Variants of a helical minibinder against Rhizobium ClpS

The target was the ATP-dependent Clp protease adapter protein ClpS from Rhizobium, a member of a family that delivers protein substrates to the ClpAP protease.

Target sequence: MSDNDVALTPKVKAKPKLDRPKLYKVILVNDDFTPREFVTAVLKVVFRMSEEAGYRVMMTAHKLGTAVVVVCAKDIAETKAKEAIDFGKEAGFPLMFTTEPEE

Starting design, an 80-residue minibinder: DEAWEEILDRVYKRLARQMVRKKRKEGKSPDDIFDEFREHFKRFVRVLYRLVYGETLTDEEVDRYVDKYMREHPDIIYSQ

Here is the predicted structure of the unmutated complex.
Amino acid sequence: MSDNDVALTPKVKAKPKLDRPKLYKVILVNDDFTPREFVTAVLKVVFRMSEEAGYRVMMTAHKLGTAVVVVCAKDIAETKAKEAIDFGKEAGFPLMFTTEPEE
Amino acid sequence: DEAWEEILDRVYKRLARQMVRKKRKEGKSPDDIFDEFREHFKRFVRVLYRLVYGETLTDEEVDRYVDKYMREHPDIIYSQ
């Protein structure tokens, strides 16, 4: 039985793209009714921001209409956004966070 | 001196000024504005305390704190 040696051309496989998890942005939406200090407190507690980072995100949303809060896995982003919205709802404010793919 | 009380004080001043301006434009009296603000402020106090400390105040505790606080700070609602 002859030995068929084909080592002249190495086998190269295309890398699968299925390994990259899709990330989601959590976005703070500005409103004119929710107190700035409450927004900052929610950012600190729900999103674990420092006081200074929370203030900057809140002010970005105030100035530009929206601000990115965090980029993370979809289920985490949706869970955190809902938690933050619920704090606002319970306090009587129209506090709004949305999620969208980072792309 | 507590972080939540500092937030509460700033929120009280901001919410009261906003509500006074809006409700006076609608023709409401200071007493009516006080009543409406009190109910909003009670919800805010309950949520803020839970947010900062992870504990839920009873209705009695919220009422007692809010009534004392607003009694001690009437000027924003009534001095306009």

The site on ClpS was a hydrophobic patch formed by Phe38, Ala41, Val42, Val45, Phe87 and Ala91 in helices and by Pro35 and Phe93 in loops, with the acidic Glu37 and Glu90 alongside. The starting design met it with Ile7, Arg10, Val11, Arg14 and Leu15 from helix 1, and with Arg43, Phe44, Val47, Arg50 and Leu51 from helix 2.

All structures and outcomes described here were predicted by a model, and none was measured in an experiment. Each mutant was made from, and compared with, the best design at that point, called the template.

1. Val11→Trp + Arg14→Gln + Arg43→Ala + Arg50→Asn. Predicted affinity fell, and the starting design remained the template. In helix 1, Val11 and Arg14 had rested against target Pro35. In helix 2, Arg43 had touched target Ala91 and Arg50 had formed a salt bridge with target Glu90. The mutant could not be placed reliably, so its contacts were unknown. Crowding by the large indole and removal of the charge facing Glu90 were both plausible causes.

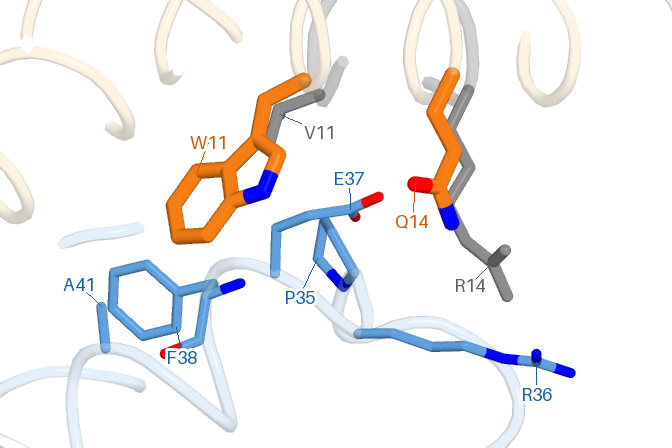
Val11→Trp and Arg14→Gln laid onto the template's pose near target Pro35, Arg36 and Glu37, with old side chains in gray, new ones in orange and target residues in blue. The close-ups each come from a single predicted structure, whose polar contacts are dashed; the text goes by what most predictions agree on, which may be fewer bonds.

2. Ile7→Val + Leu15→Phe + Phe44→Pro + Leu51→Phe. The predicted effect was negative. In the template, Ile7 lay against target Glu37, Leu15 against Pro35 and Phe93, and Phe44 against Phe38 and Phe93. Binder Leu51 sat among target Ala41, Val42, Val45 and Phe87. No dependable arrangement emerged for the mutant. Proline probably disturbed helix 2 while removing an aromatic contact, although the other swaps may have contributed.

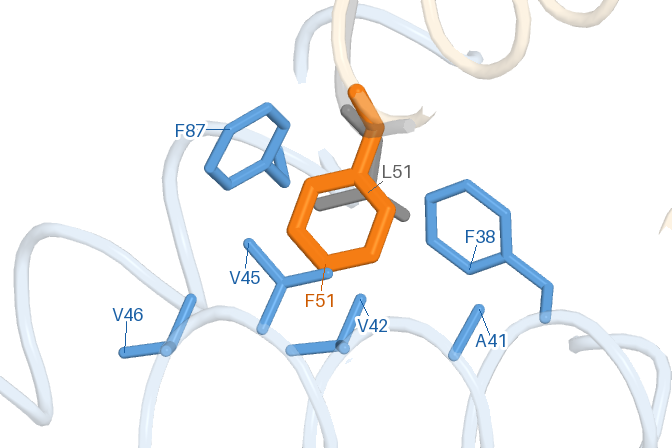
Leu51→Phe overlaid on the template's pose, among target Phe38, Ala41, Val42, Val45 and Phe87.

3. Arg14→Asn + Arg43→Pro + Phe44→Met + Leu51→Tyr. By the model, this mutant was less likely to bind, and its position on ClpS was uncertain. A proline again entered helix 2, this time opposite target Ala91, and the binder ring that had met target Phe38 and Phe93 was gone. Tyrosine also brought bulk and a hydroxyl to the nonpolar spot that Leu51 had filled. These changes could not be separated from one another or from the loss of Arg14 beside target Pro35.

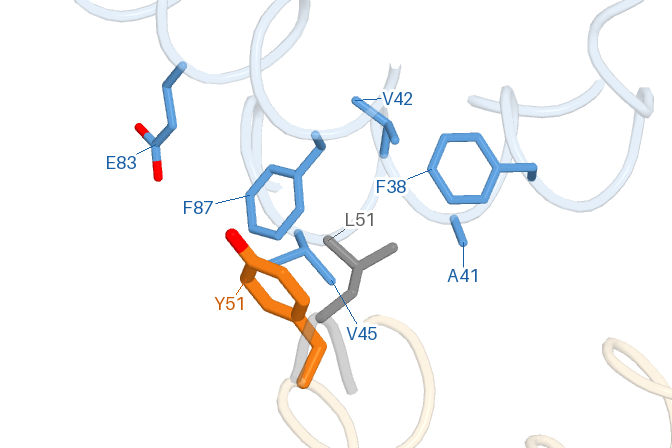
Leu51→Tyr superposed on the template's pose, with target Phe38, Ala41, Val42, Val45, Glu83 and Phe87.

4. Ile7→Leu + Arg10→Tyr + Arg43→His + Val47→Leu. The combination was predicted to be damaging. Ile7 and Arg10 had leaned on target Glu37, Arg43 on Ala91, and Val47 had nestled among target Phe38, Phe87, Glu90 and Ala91. So enclosed a position may have had little room for leucine's extra carbon, but the model gave no trustworthy complex in which to check that idea.

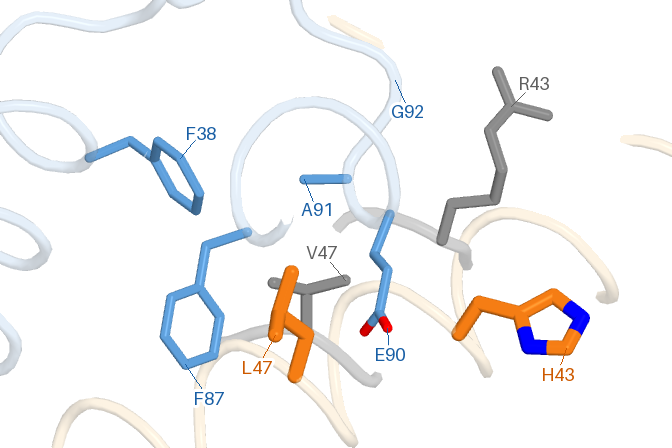
Val47→Leu and Arg43→His beside target Phe38, Phe87, Glu90 and Ala91.

5. Leu48→Met. Predicted affinity rose sharply, and this mutant became the template. Leu48, in helix 2, had made no consistent contact with ClpS, whereas methionine reached target Glu37, Phe38 and Ala41. Its longer, unbranched and flexible side chain apparently extended to a surface that leucine missed. Elsewhere, binder His40 came to rest on target Phe93, and binder Val47 lost touch with target Phe87. As the only swap, Leu48→Met could be credited with the gain.

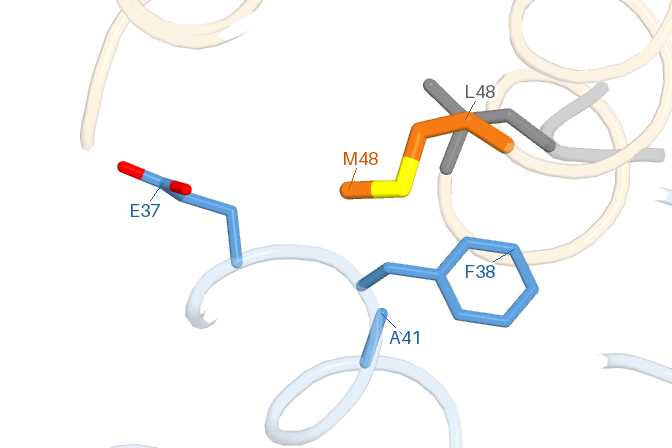
Leu48→Met with target Glu37, Phe38 and Ala41.

6. Ile7→Lys + Arg10→Asp + Val11→Lys + Arg14→Glu. The predicted effect was strongly negative. In the template, Arg10 paired with target Glu37, Ile7 lay along the same residue, and Val11 covered target Pro35 and Glu37. Afterward, Lys7 only grazed Glu37, Lys11 only grazed target Asp32, and neither new acid held a contact. Binder Leu15 left target Phe93, His40 left target Gly92, and Gln18 lost a hydrogen bond to the backbone of Asp32. A face this charged seemed unable to settle on the partly nonpolar surface.

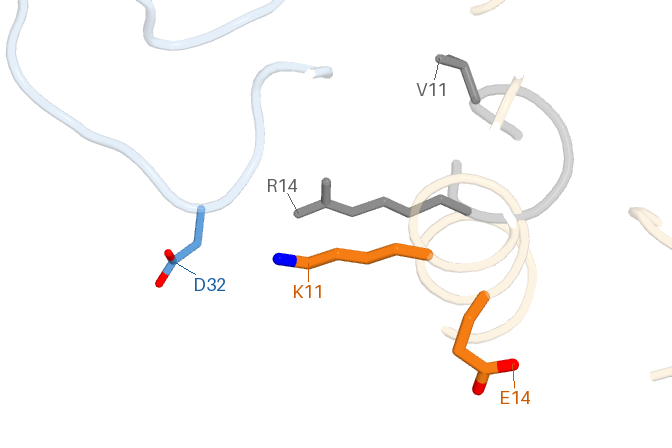
Val11→Lys and Arg14→Glu near target Asp32, with the template laid onto the mutant's pose.

7. Arg10→Lys + Val11→Tyr + Arg43→His + Leu51→Trp. Predicted affinity fell steeply, and no convincing bound structure was found. The swaps altered the partners of target Glu37 and Ala91 and put large rings at two aliphatic positions. Val11 had fitted against target Pro35 and Glu37, and Leu51 had been surrounded by target Phe38, Ala41, Val42, Val45 and Phe87. Overfilling those spaces was a reasonable but unproven explanation.

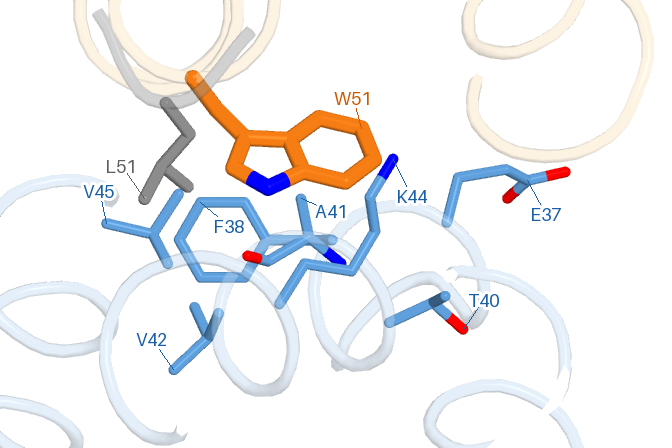
Leu51→Trp placed on the template's pose, near target Phe38, Ala41, Val42 and Val45.

8. Arg50→Glu. This single swap made the design far less likely to bind, by the model. Arg50 had reached from helix 2 to form a salt bridge with target Glu90, while glutamate found no lasting partner. Reversing the charge removed an attraction and probably added repulsion, which suggested that this edge of the site called for a positive side chain.

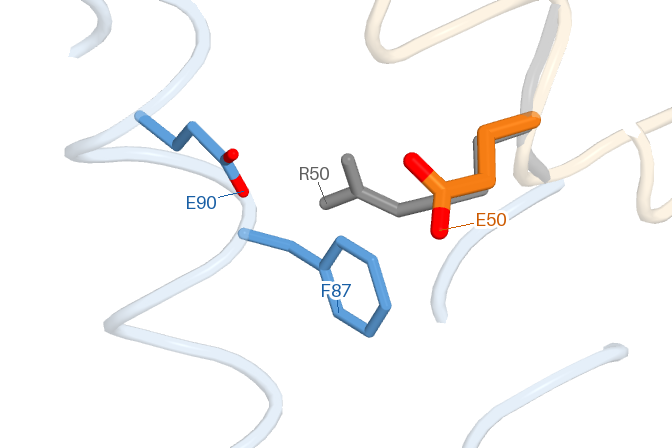
Arg50→Glu opposite target Phe87 and Glu90.

9. Arg14→Glu + Asp31→Ser + His40→Gly + Pro74→Gln. The set was predicted to be tolerated, with no real change, and the template was kept. Position 14 traded one like-charge neighbor, target Arg36, for another, target Glu37. Glycine gave up the contacts of His40 with target Gly92 and Phe93 and merely brushed Ala91, while binder Gln18 lost its bond to target Asp32. Binder positions 31 and 74 stayed out of the interface. The lost contacts appeared dispensable, unless other swaps compensated.

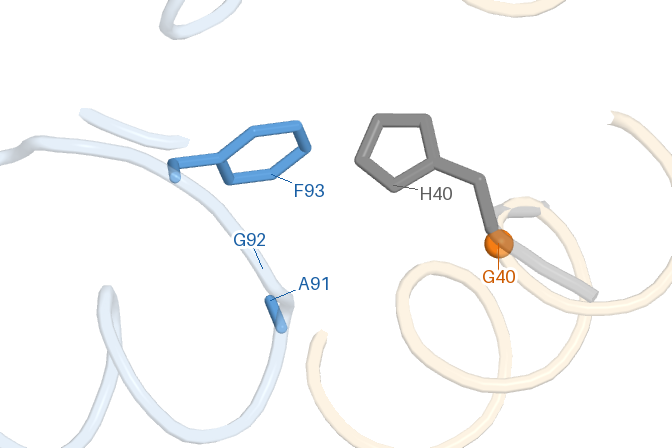
His40→Gly next to target Ala91, Gly92 and Phe93.

10. Lys22→Arg. Predicted affinity held about level, so the template did not change. Lysine at this helix 1 position had no regular contact with ClpS, and arginine only skimmed target Phe33. The swap preserved the positive charge, and so light a touch on the ring seemed to add little.

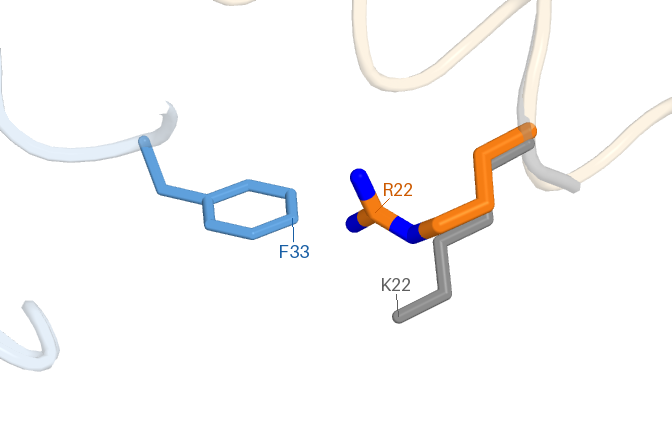
Lys22→Arg near target Phe33.

11. Glu2→Arg + Ile7→Met + Lys22→Arg + Phe37→Met. The predicted effect was positive, and all four swaps passed into the template. Met7 lay against target Glu37, as isoleucine had. Binder positions 2, 22 and 37 had no persistent target contact before or after, and binder Leu15 slipped off target Pro35. The contacts did not explain the gain. A more positive charge near an acid-bordered site, or altered packing within the binder, might have played a part.

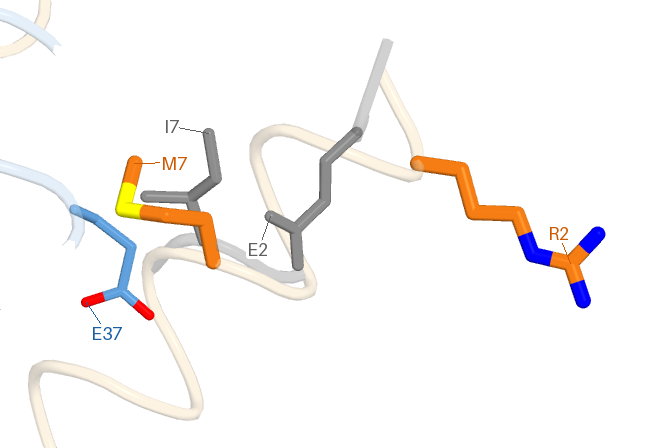
Ile7→Met and Glu2→Arg with target Glu37.

12. Gln18→Gly. The predicted effect was neutral, and the mutant was not adopted. Removing this helix 1 side chain removed its hydrogen bond to the backbone of target Asp32. In exchange, binder Leu15 regained target Pro35 and binder Arg22 settled against target Phe33. The added packing may have roughly offset the lost polar contact.

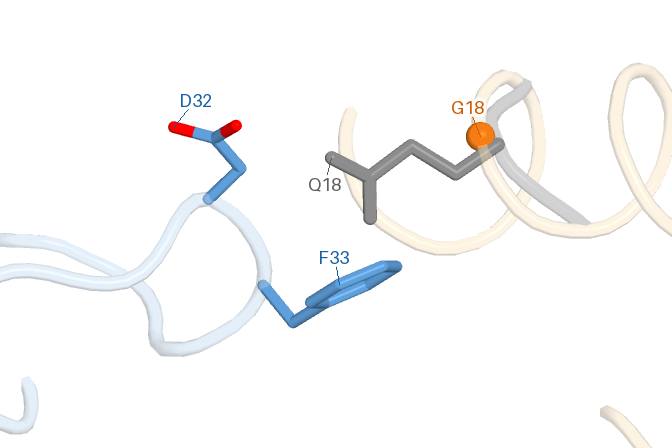
Gln18→Gly beside target Asp32 and Phe33.

13. Arg14→Pro. The swap was predicted to be severely damaging. Arg14 had made only glancing contact with target Pro35 and Arg36, and proline kept none of it. The losses spread further: binder Met7 parted from target Glu37, Phe44 from target Phe38, and Met48 from target Ala41. Because glutamate had been tolerated here in mutant 9, the likelier cause was the backbone. Proline lacks the amide hydrogen that a helix needs and may have distorted helix 1.

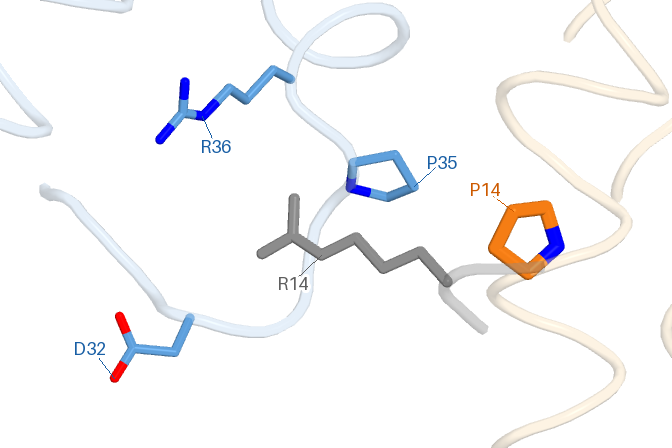
Arg14→Pro with target Asp32, Pro35 and Arg36.

14. Gln18→Gly + Glu26→Ala + His40→Lys + Pro74→Arg. By the model, this mutant was more likely to bind, and it became the template. Lys40 kept histidine's contact with target Phe93 and added a hydrogen bond to the backbone of target Gly92, as suits a long hydrocarbon chain ending in an amine. Gly18 again gave up the bond to target Asp32, while Leu15 met target Pro35 and Arg22 met target Phe33. Binder Arg43 gained a hydrogen bond to the backbone of target Lys89. The swaps at 26 and 74 lay outside the interface but made the binder more positive. No single swap could be given the credit.

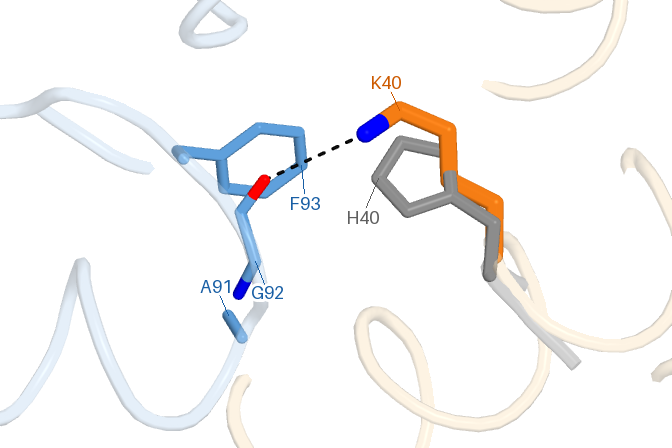
His40→Lys alongside target Ala91, Gly92 and Phe93.

15. Met7→Glu + Val11→His + Arg22→Glu + Lys40→Ala. A large fall in predicted affinity followed. Glu7 still touched target Glu37 but now set one acid beside another. His11 lay against target Pro35 and Phe93, while binder Leu15 lost both, as though displaced. Glu22 no longer engaged target Phe33, Ala40 fell short of target Gly92 and Phe93, and binder Arg14 lost the salt bridge it had made with Glu37 in the template. Repulsion and lost packing probably acted together.

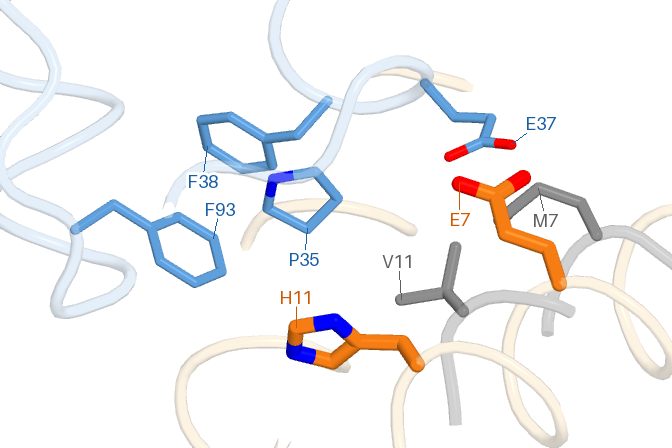
Val11→His and Met7→Glu with target Pro35, Glu37, Phe38 and Phe93.

16. Arg10→His. The model found this mutant about as likely to bind as the template, which was retained. Histidine made only faint contact with target Glu37, where arginine had formed a salt bridge. Binder Arg14 also lost its bridge to Glu37 and sat near the like-charged target Arg36. These ion pairs therefore seemed to matter much less than the one at target Glu90, although histidine was a milder test than a charge reversal.

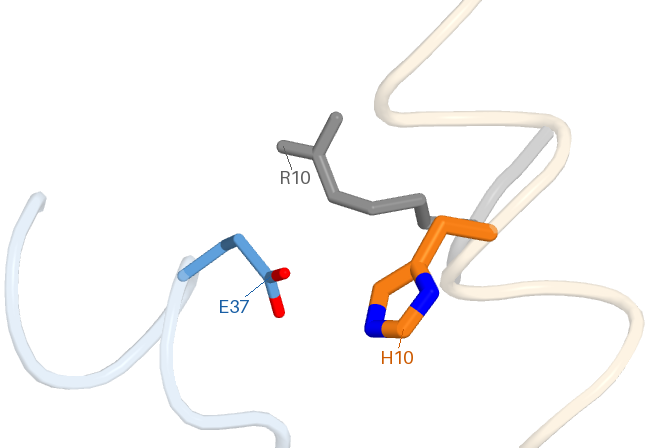
Arg10→His facing target Glu37.

17. Met19→Phe + Lys40→His + Met48→Gln + Val52→Ser. Predicted affinity was essentially unchanged, and the swaps were not carried forward. His40 stayed on target Phe93 without the bond to Gly92. Gln48 kept target Phe38 but not Glu37 or Ala41, and binder positions 19 and 52 remained without stable contacts. Glutamine is unbranched and close to methionine in length, so reaching Phe38 may have been the main requirement at position 48, though the accompanying swaps could have masked a cost.

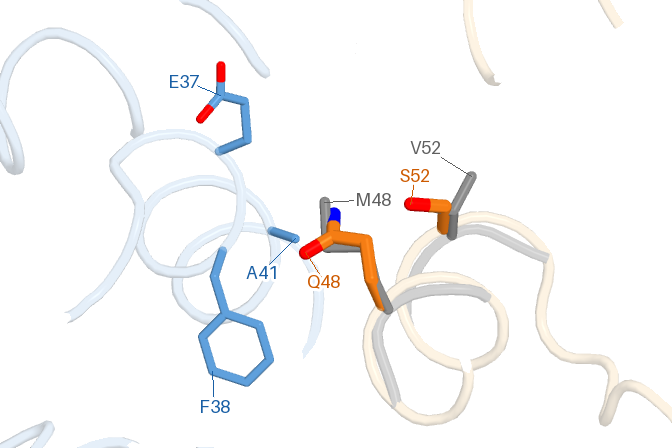
Met48→Gln and Val52→Ser near target Glu37, Phe38 and Ala41.

18. Val11→Tyr + Arg43→Trp + Phe44→Val + Met48→Trp. The predicted effect was heavily negative, and the model could not settle on a placement. Arg43 had donated hydrogen bonds to the backbone of target Lys89 and Glu90, and Phe44 had spanned target Pro35, Phe38 and Phe93. Valine was probably too small to replace that ring, while the bulky aromatics at binder positions 11 and 48 may have crowded the surface around target Glu37. Their separate effects remained unknown.

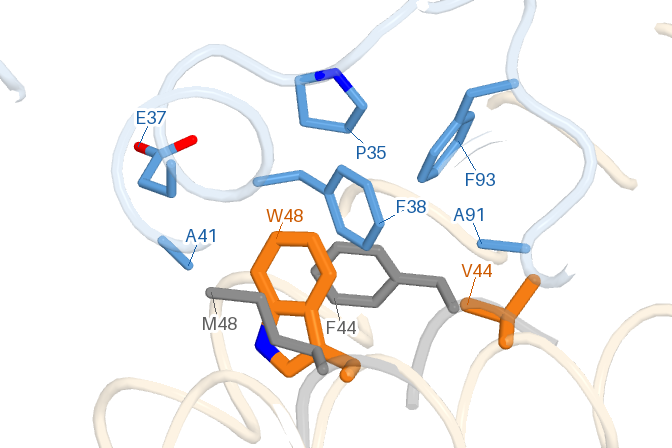
Met48→Trp and Phe44→Val among target Pro35, Glu37, Phe38, Ala41 and Phe93.

19. Phe44→Trp. The swap was predicted to be damaging, and the template stood. Tryptophan touched target Pro35, Phe38 and Phe93 just as phenylalanine had, so the contacts alone did not account for the decline. The larger ring, with its polar NH, may have fitted this nonpolar cluster less well.

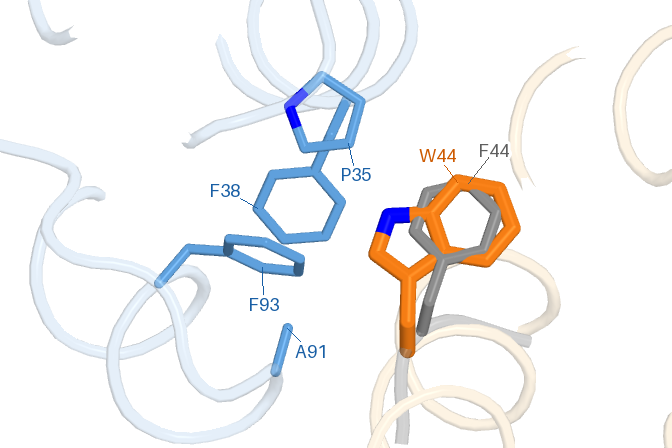
Phe44→Trp with target Pro35, Phe38, Ala91 and Phe93.

The best design overall was mutant 14, which differed from the start by Glu2→Arg + Ile7→Met + Gln18→Gly + Lys22→Arg + Glu26→Ala + Phe37→Met + His40→Lys + Leu48→Met + Pro74→Arg. Its predicted affinity was far above that of the starting design, and its interface was modelled with confidence.

Final sequence: DRAWEEMLDRVYKRLARGMVRRKRKAGKSPDDIFDEMREKFKRFVRVMYRLVYGETLTDEEVDRYVDKYMREHRDIIYSQ

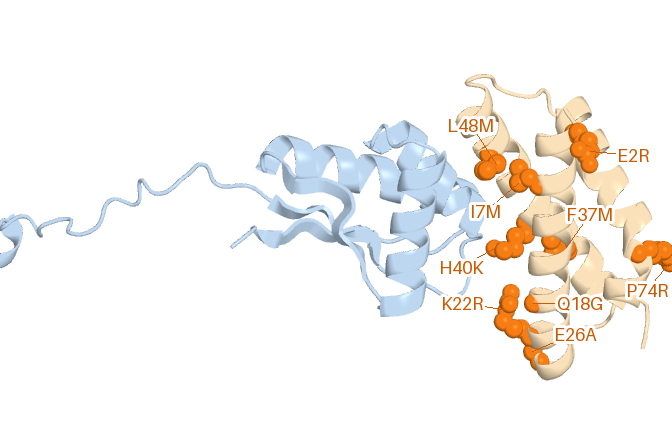
The whole final complex, with ClpS in pale blue, the binder in pale orange and the side chains that differ from the start as orange spheres.

Taken together, the predictions favored a binder whose helix 2 covered the hydrophobic patch of ClpS with closely fitted side chains. The clearest evidence came from single swaps. Position 48 did much better with methionine, which reached target Phe38, than with leucine. Position 44 preferred phenylalanine to tryptophan against target Pro35, Phe38 and Phe93, and position 50 strongly preferred arginine to an acid opposite target Glu90. Binder Val47 and Leu51 completed this face, and larger residues there appeared only in losing mutants, always with other swaps.

On helix 1, the predictions favored aliphatic residues at positions 11 and 15, over target Pro35 and Phe93, and a nonpolar side chain at position 7 along target Glu37. Long basic side chains suited the rim, with Arg10 and Arg14 near target Glu37, Arg22 on target Phe33, and Lys40 and Arg43 bonding to the target backbone, although positions 10, 14 and 40 each accepted some replacements. The predictions argued against proline within either binding helix and against an acid facing target Glu90. With less certainty, they also disfavored clustering acids near target Glu37 and putting bulky rings at binder positions 11, 48 and 51.